Mutating a four-helix minibinder against a glyoxalase-superfamily protein from Thalassospira

The target is a glyoxalase/bleomycin resistance/dioxygenase superfamily protein from Thalassospira, and the sequence used may be one domain of it. The binder is a 76-residue helical minibinder.

Target sequence: MKVTSAFPIIVTEKLSESRTFYEELGFVAVFAGDWYIHLVWPECMEVQIGLMQPDHPTQPPLFHGRTMGDGSIFGISVEDAKTAADELRAKGFEFALELRDEPWGQRHFTLLDPNGVRIDIASQDAEMSDEYAKDFLMPVEGIPA
Starting binder sequence: MTQEEKFELAQEIFDKLMPYLKEDGIVPKEEAEKVLKEVKEELGDEEINKLIEEFIASGNYSFFSVIQFIVKIVSL

Predicted structure:
Amino acid sequence: MKVTSAFPIIVTEKLSESRTFYEELGFVAVFAGDWYIHLVWPECMEVQIGLMQPDHPTQPPLFHGRTMGDGSIFGISVEDAKTAADELRAKGFEFALELRDEPWGQRHFTLLDPNGVRIDIASQDAEMSDEYAKDFLMPVEGIPA
Amino acid sequence: MTQEEKFELAQEIFDKLMPYLKEDGIVPKEEAEKVLKEVKEELGDEEINKLIEEFIASGNYSFFSVIQFIVKIVSL
Repeated sequence: MKVTSAFPIIVTEKLSESRTFYEELGFVAVFAGDWYIHLVWPECMEVQIGLMQPDHPTQPPLFHGRTMGDGSIFGISVEDAKTAADELRAKGFEFALELRDEPWGQRHFTLLDPNGVRIDIASQDAEMSDEYAKDFLMPVEGIPA
Repeated sequence: MTQEEKFELAQEIFDKLMPYLKEDGIVPKEEAEKVLKEVKEELGDEEINKLIEEFIASGNYSFFSVIQFIVKIVSL
């Protein structure tokens, strides 16, 4: 199997609100229709997310469910989570998890999208605790939580 | 083409193909090729025209193949 791309699709009745959230976050719509919108991050276009109305007749019944945000985390790695937090706070985003350092070396904060999807924005620039460092088998720089 | 022009083209191709999308999630080959060939003939962009030719040669016009083709256009 050769993988050429991967992206989540949020199946939502809140198509308009979801589009606004992700565009204000920094995504841009590649195209937008009345039942599907495809978003990319302009500086890294392999970062993609789809927004889709539920129950569209061109889609198989397996895809007709609605996204349940509880239990879903979309991780976005950034160079500096503090800078990202300051910028998004200035835009009026509310944080579901305030910016914090984790013992495994991650600095992150979390937003909720209109569907309850956790948008976790992280950088790997916090100091790792001595206790965590003893148990860590393989440090992998830059990987979000 | 400028990045803005590529995004405008992306929206145009999507808008022209999606009315033909069937309940099996596929744009029929005849309609897809007609749209893509018309777009290619109106463009003067060698790199984008090459992508269009490759897409036509693939013969795969599923909804998700169309999405990924269009993402390739805006990524050039």

The structures and the binding outcomes described here all come from computation; none was measured in the laboratory.

The starting binder laid its first and fourth helices against the target, mostly on strands. From helix 1, binder Phe7 packed among target Val28, Ala29, Val30 and Met45, while binder Gln11 and Phe14 met target Phe31. The Gln11 side chain also hydrogen-bonded to the backbone of target Ala32. From helix 4, binder Phe63 covered target Trp35 and Tyr36, binder Phe64 reached target Ile9 and Phe63, and binder Ile67, Ile70, Val71 and Val74 continued the greasy surface. Binder Gln68 hydrogen-bonded to target Ser5 and Gln48. In a loop, binder Leu21 touched target Trp35 and Thr58.

The first step altered the binder by Q11D/F64I, and its predicted grip on the target was loosened. Gln11 had packed on target Phe31 and bonded to the Ala32 backbone; Asp11 made only slight contact there. Ile64 exchanged target Ile9 and Phe63 for target Phe7. A likely reason is that a charged aspartate suits this largely apolar patch poorly, though the two mutations cannot be separated. The parent sequence stayed as it was.

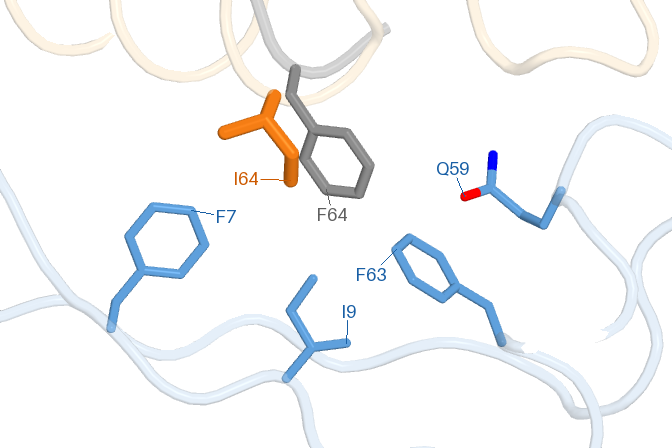
F64I in the binder, with the old side chain gray, the new one orange and target Phe7, Ile9, Gln59 and Phe63 blue. Here and below, any dashes link polar atoms that lie close in one sampled model; a bond that most other predictions lack is treated as absent in the text.

Compared with the parent sequence, Q11L/L21T in the binder produced far looser predicted binding. The model could not place the altered binder reliably, so its new contacts are unknown. What stood to be lost was Gln11's hydrogen bond to the target Ala32 backbone, which leucine's side chain cannot make, and Leu21's packing on target Trp35 and Thr58. The parent was retained.

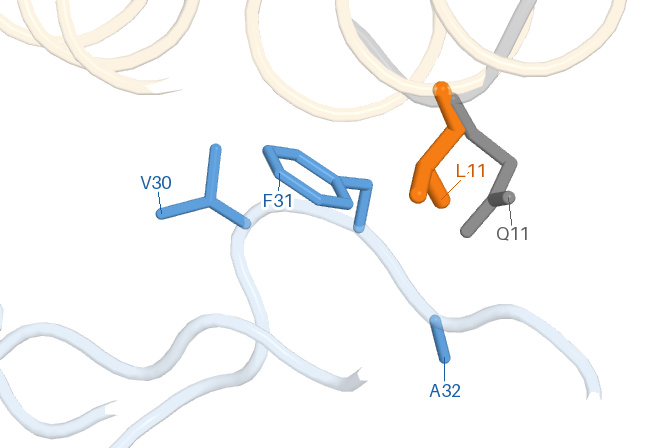
Q11L laid onto the earlier design's pose, near target Val30, Phe31 and Ala32.

Once A10Y/F63W was introduced, the predicted interaction weakened greatly. Ala10, on helix 1, had sat lightly against target Val30 and Phe31, and binder Phe63 had packed on target Trp35 and Tyr36. Both replacements are bulkier, and crowding is a plausible cause, but without a dependable pose it remains a guess. The pair was dropped.

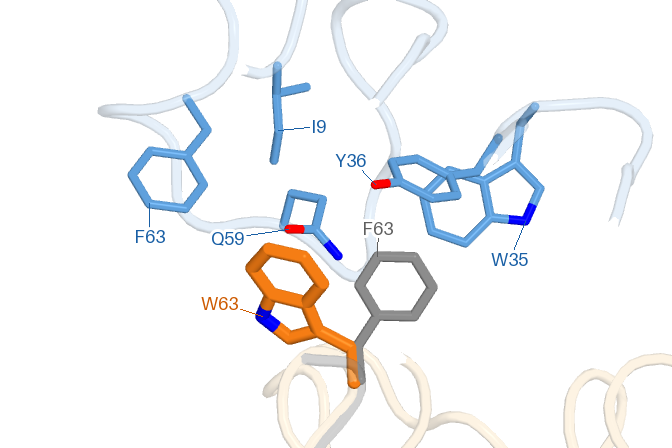
F63W laid onto the earlier design's pose, near target Ile9, Trp35, Tyr36, Gln59 and Phe63.

Computationally, the binder carrying L21F/F63Y bound far less favorably than the parent sequence. Leu21 and Phe63 of the binder both touch target Trp35, so this pair changed two neighboring contacts at once. Tyrosine keeps the aromatic ring but adds a polar hydroxyl, which may fit poorly where phenylalanine had packed. The predicted complex was again uncertain, and the parent sequence stood.

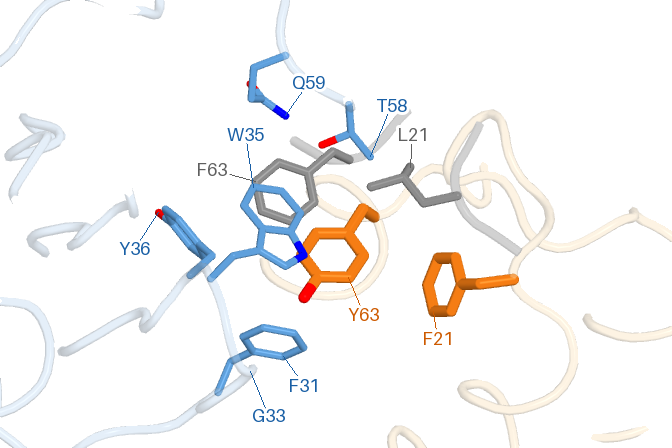
L21F and F63Y in the binder, near target Phe31, Gly33, Trp35, Tyr36, Thr58 and Gln59.

Put simply, F7N/V71T made this binder stick to the target much less tightly, according to the model. Phe7 had filled a pocket of target Val28, Ala29, Val30 and Met45; Asn7 held no lasting contact. Thr71 moved from target Gln48 to Val30, and Gln11 lost both its packing and its hydrogen bond. The small, polar asparagine probably could not replace the phenylalanine's hydrophobic contact. Neither mutation was kept.

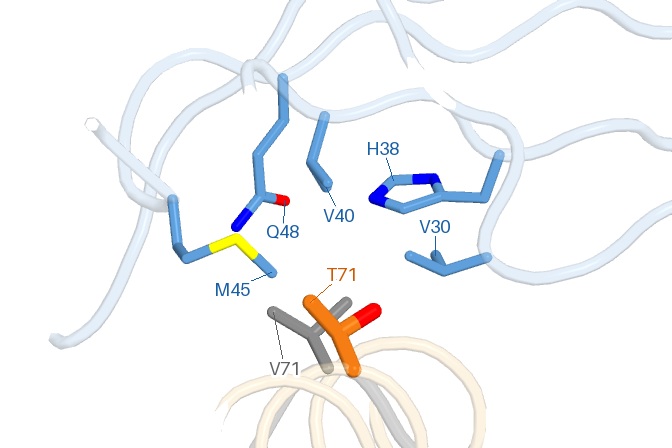
V71T in the binder, near target Val30, His38, Val40, Met45 and Gln48.

The binder bearing A10T/I67V outperformed the parent sequence in the predictions. The Thr10 side chain hydrogen-bonded to the backbone of target Val30 and packed on that residue, where Ala10 had made only light contact. Val67 kept target Phe31 and His38 but gave up Tyr36, which binder Phe64 now reached. The added polar contact may have helped, but the pair does not reveal which mutation mattered. Both were carried forward into a new parent.

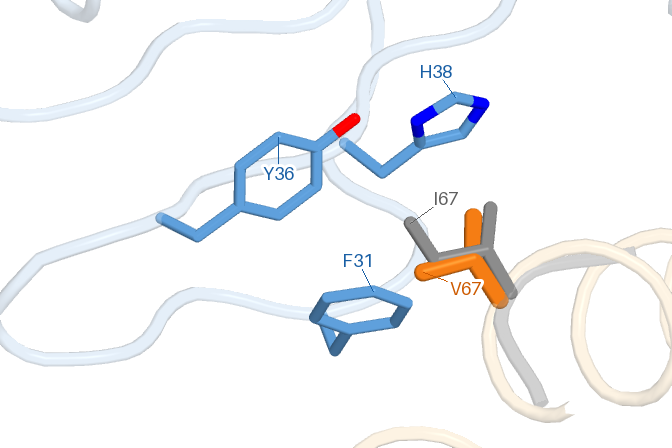
I67V in the binder, near target Phe31, Tyr36 and His38.

The next step altered the binder by F14L/S75T, and its predicted grip was greatly loosened. Phe14 had packed on target Phe31 and Gly33; Leu14 kept only Phe31. Thr75 packed more firmly on target Met45, but Thr10 lost its hydrogen bond to the Val30 backbone, and Gln11's bond moved from Ala32 to Val30. Leucine's lack of an aromatic ring may explain part of the loss. The parent remained unchanged.

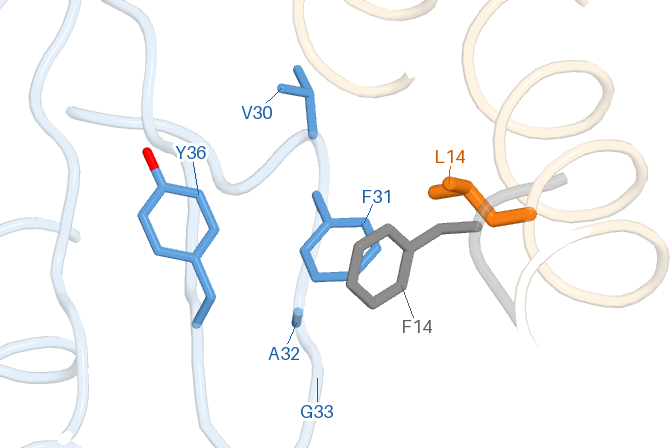
F14L in the binder, near target Val30, Phe31, Ala32, Gly33 and Tyr36.

Compared with the parent, E23P/F63Y produced far looser predicted binding. Glu23, in the loop, had only brushed target Pro57 and Thr58, whereas binder Phe63 packed on target Trp35 and Tyr36. Tyrosine's extra polarity at position 63 is again a possible problem, but proline could equally have disturbed the loop. No trustworthy pose was available to decide, and the parent was retained.

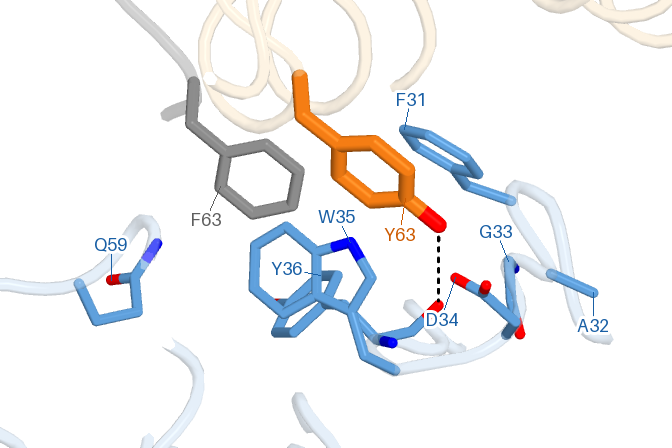
F63Y in the binder, near target Phe31, Ala32, Gly33, Asp34, Trp35, Tyr36 and Gln59.

Once E23K/V71L was introduced, the predicted interaction weakened. Lys23 touched target Pro57 and Thr58 as lightly as Glu23 had. Leu71 kept target Gln48 and added His38, yet binder Phe64 left target Phe7 and Tyr36, and Val67 lost His38. The larger leucine may have displaced its neighbors, so that one gained contact cost several others. The mutations were set aside.

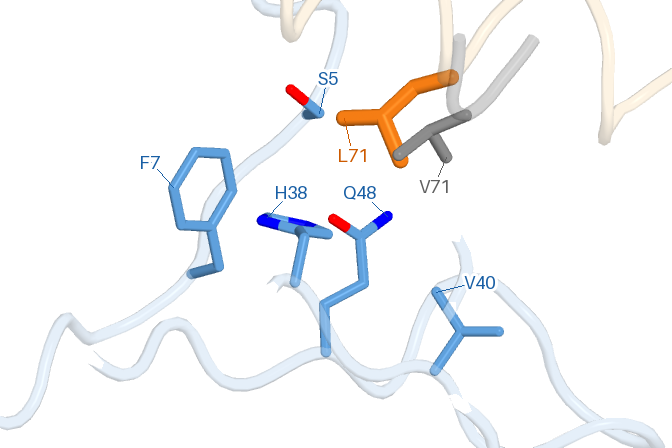
V71L in the binder, near target Ser5, Phe7, His38, Val40 and Gln48.

Computationally, the binder carrying K22N/I70Y bound less favorably than the parent sequence. Tyr70 still packed on target Val30 and Phe31, as Ile70 had, and Asn22 stayed at the edge of target Thr58. Binder Gln3 even gained target Met45. The contacts therefore do not explain the decline; tyrosine's bulk and polarity are only possible reasons. The parent sequence did not change.

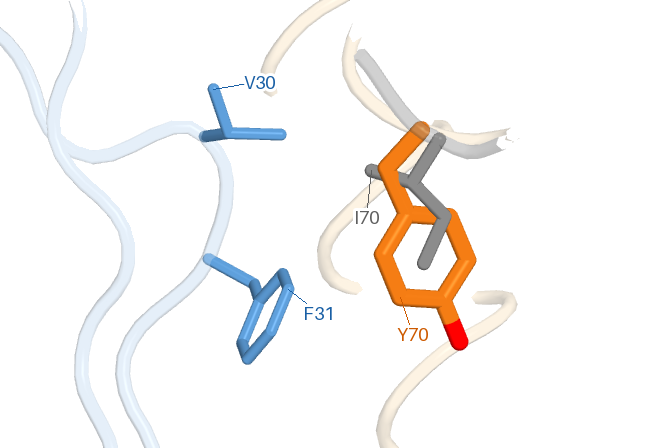
I70Y in the binder, near target Val30 and Phe31.

Put simply, F14I/K22Y made this binder stick to the target much less tightly in the model. Tyr22 gained packing on target Gly33, Asp34 and Trp35 and hydrogen bonds to the backbones of Gly33 and Asp34. Meanwhile Ile14 lost Gly33, Thr10 lost its bond to Val30, and Gln11 lost its contacts with Phe31 and Ala32. The new loop contacts apparently did not repay the losses along helix 1. Neither mutation was adopted.

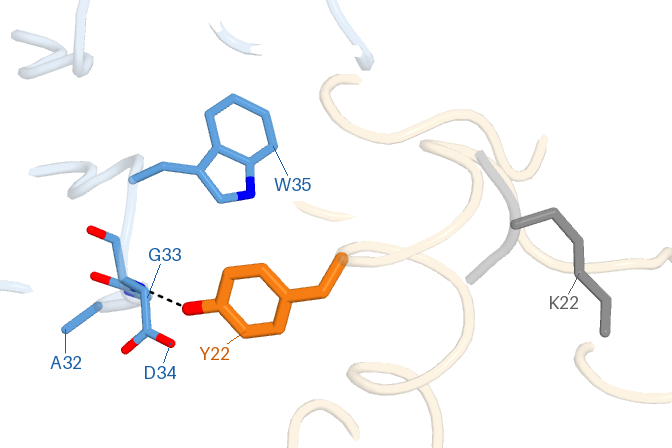
K22Y in the binder, with the old binder laid onto the new pose, near target Ala32, Gly33, Asp34 and Trp35.

The binder bearing Q68D/V74A was predicted to outperform the parent sequence. Asp68 gave up Gln68's hydrogen bonds to target Ser5 and Gln48, keeping only a slight touch on Ser5. Ala74 still packed on target Val30 but released Met45. Gln11 additionally packed on Ala32. Since the direct contacts mostly shrank, they do not account for the gain. Both mutations nonetheless entered the new parent.

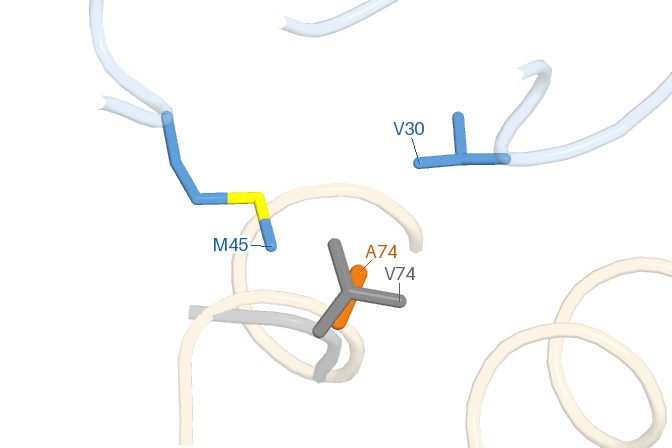
V74A in the binder, near target Val30 and Met45.

The following step altered the binder by T10A alone, and its predicted grip was kept about as it was. Ala10 could not make Thr10's side-chain hydrogen bond to the Val30 backbone and only skimmed target Val30 and Phe31. Binder Gln3 gained a bond to the Pro42 backbone, and Val71 gained His38. These gains may have offset the loss, suggesting that the threonine bond is not essential. Thr10 was retained.

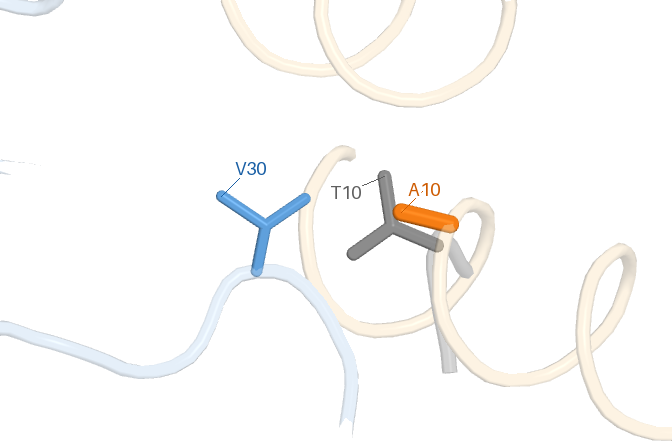
T10A in the binder, near target Val30.

Compared with the parent, Q11V/F63V produced far looser predicted binding. Valine cannot supply Gln11's side-chain hydrogen bond to the Ala32 backbone, and at position 63 it removes the aromatic ring that had packed on target Trp35 and Tyr36. Either loss could plausibly matter, but the model gave no reliable arrangement to examine. The parent was left alone.

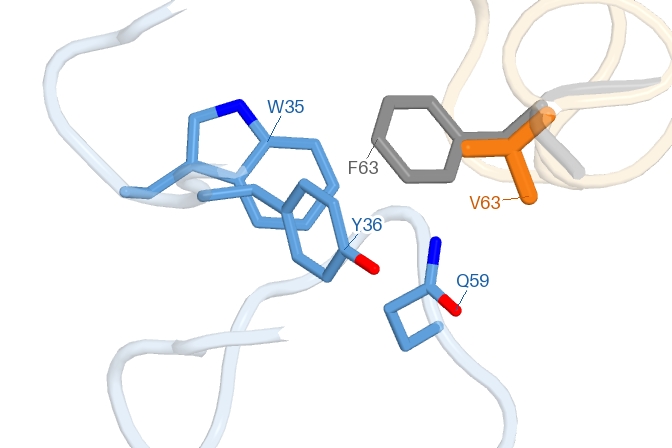
F63V laid onto the earlier design's pose, near target Trp35, Tyr36 and Gln59.

Once S75D was introduced, the predicted interaction persisted essentially unaltered. Asp75 packed on target Met45, just as Ser75 had, and binder Gln3 gained a hydrogen bond to the Pro42 backbone. The preserved Met45 contact is consistent with the small effect, despite the added negative charge. With no clear advantage, the mutation was not carried forward.

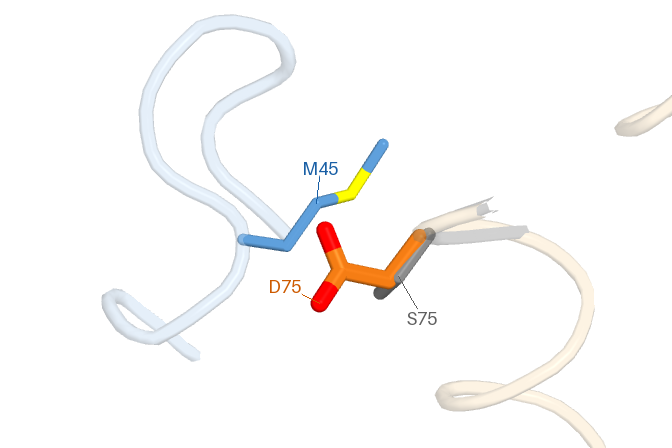
S75D in the binder, near target Met45.

Computationally, the binder carrying Q11M/E23D bound far less favorably than the parent. Met11 packed on target Ala29, abandoning Phe31 and Ala32 along with the hydrogen bond to Ala32. Val67 and Ile70 also lost Phe31, while Asp23 touched the target as lightly as Glu23 had. Losing the polar amide of Gln11 probably contributed, although the mutations came together. The parent sequence stood.

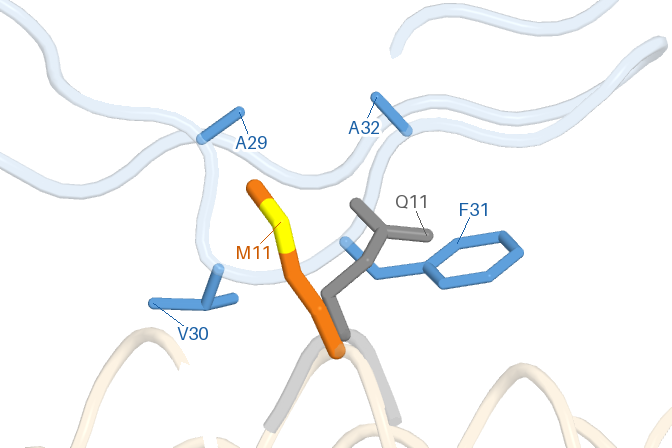
Q11M in the binder, near target Ala29, Val30, Phe31 and Ala32.

Put simply, F7Y/V71P made this binder stick to the target about as before, by prediction. Tyr7 kept target Val28, Val30 and Met45 but lost Val40. Pro71 exchanged Gln48 for Val30, Phe31 and His38, while binder Phe64 shifted from target Phe7 and Tyr36 to Gln59 and Phe63. Tyrosine's retained ring may explain why position 7 tolerated it. The parent was kept.

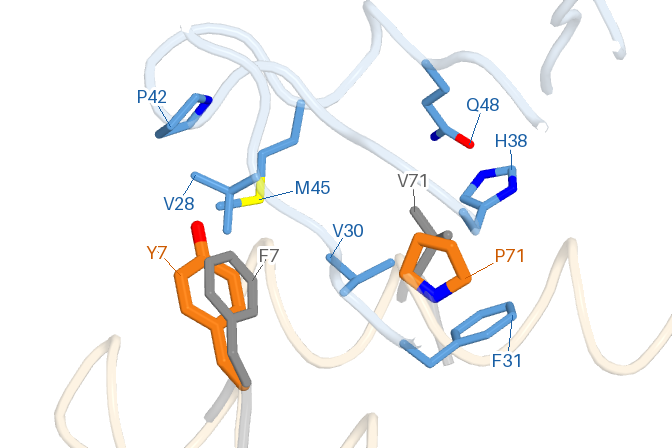
F7Y and V71P in the binder, near target Val28, Val30, Phe31, His38, Pro42, Met45 and Gln48.

The binder bearing K22G was predicted to perform much like the parent sequence. Both Lys22 and Gly22 only grazed target Thr58, so removing the long, charged side chain cost little there. Gln11 lost its packing on Ala32, without an appreciable predicted penalty. Lys22 stayed in the parent.

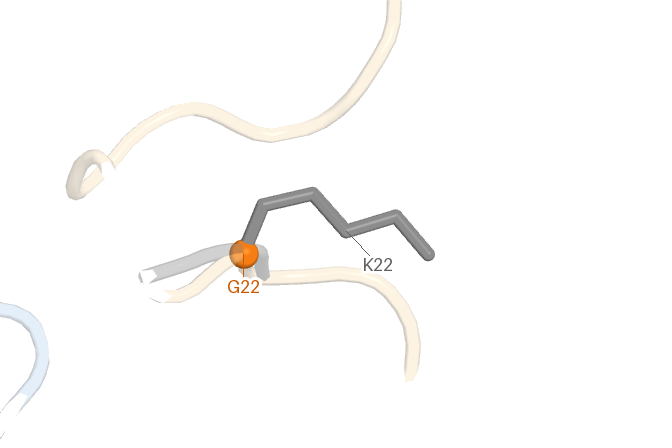
K22G in the binder, with no target residue close enough to be drawn.

The last step altered the binder by I70L, and its predicted grip was tightened. Leu70 kept target Phe31 but let go of Val30, which Thr10 now packed on. Leucine and isoleucine are equally large and greasy, so a difference in side-chain shape may be responsible. As the only mutation in this step, it can be credited with the gain, and it was carried forward.

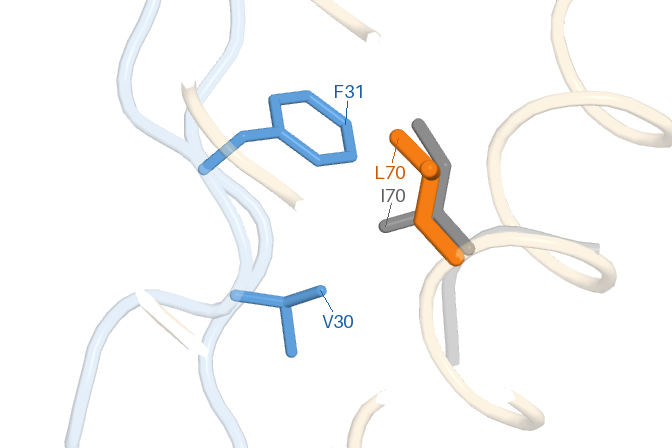
I70L in the binder, near target Val30 and Phe31.

This gave the overall best design, with A10T, I67V, Q68D, I70L and V74A relative to the start. It was predicted to bind far better than the starting binder, with a confidently modelled interface.

Final binder sequence: MTQEEKFELTQEIFDKLMPYLKEDGIVPKEEAEKVLKEVKEELGDEEINKLIEEFIASGNYSFFSVVDFLVKIASL

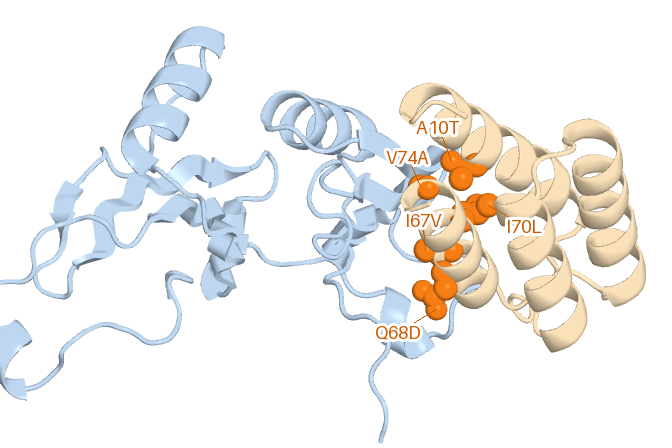
The whole final complex, with the target pale blue, the binder pale orange and the side chains that differ from the start shown as orange spheres.

The predictions favor a binder that presents an aromatic and aliphatic face to the target's strands, with a few well-placed polar groups. At position 7, phenylalanine fits among target Val28, Val30, Val40 and Met45; tyrosine was tolerated, while asparagine accompanied a large loss. Position 14 seems to want phenylalanine against Phe31 and Gly33, since leucine and isoleucine both came with large losses. Phenylalanine also looks best at position 63, against Trp35 and Tyr36: tryptophan, tyrosine and valine all appeared in much weaker designs. Each of these changes was paired with another, so the preferences are likely rather than proven.

Gln11 deserves similar caution. Aspartate, leucine, valine and methionine all accompanied weaker predictions, which favors keeping a side chain that can both pack on Phe31 and hydrogen-bond to the Ala32 backbone. At position 10, threonine can bond to Val30, but alanine did about as well. Leu21 is best left alone, as threonine and phenylalanine both appeared in much weaker designs.

On helix 4, leucine at position 70 is the clearest single improvement, whereas tyrosine there came with a decline. Valine at 67 and alanine at 74 are compatible with stronger predicted binding, so filling every gap with bulk is unnecessary. Position 71 gave mixed results, and its mutations were never tested alone. At the margins, glycine at 22 and aspartate at 75 changed little. The main things to avoid are polar or charged replacements in the hydrophobic core of the interface, and new edge contacts bought at the expense of helix 1.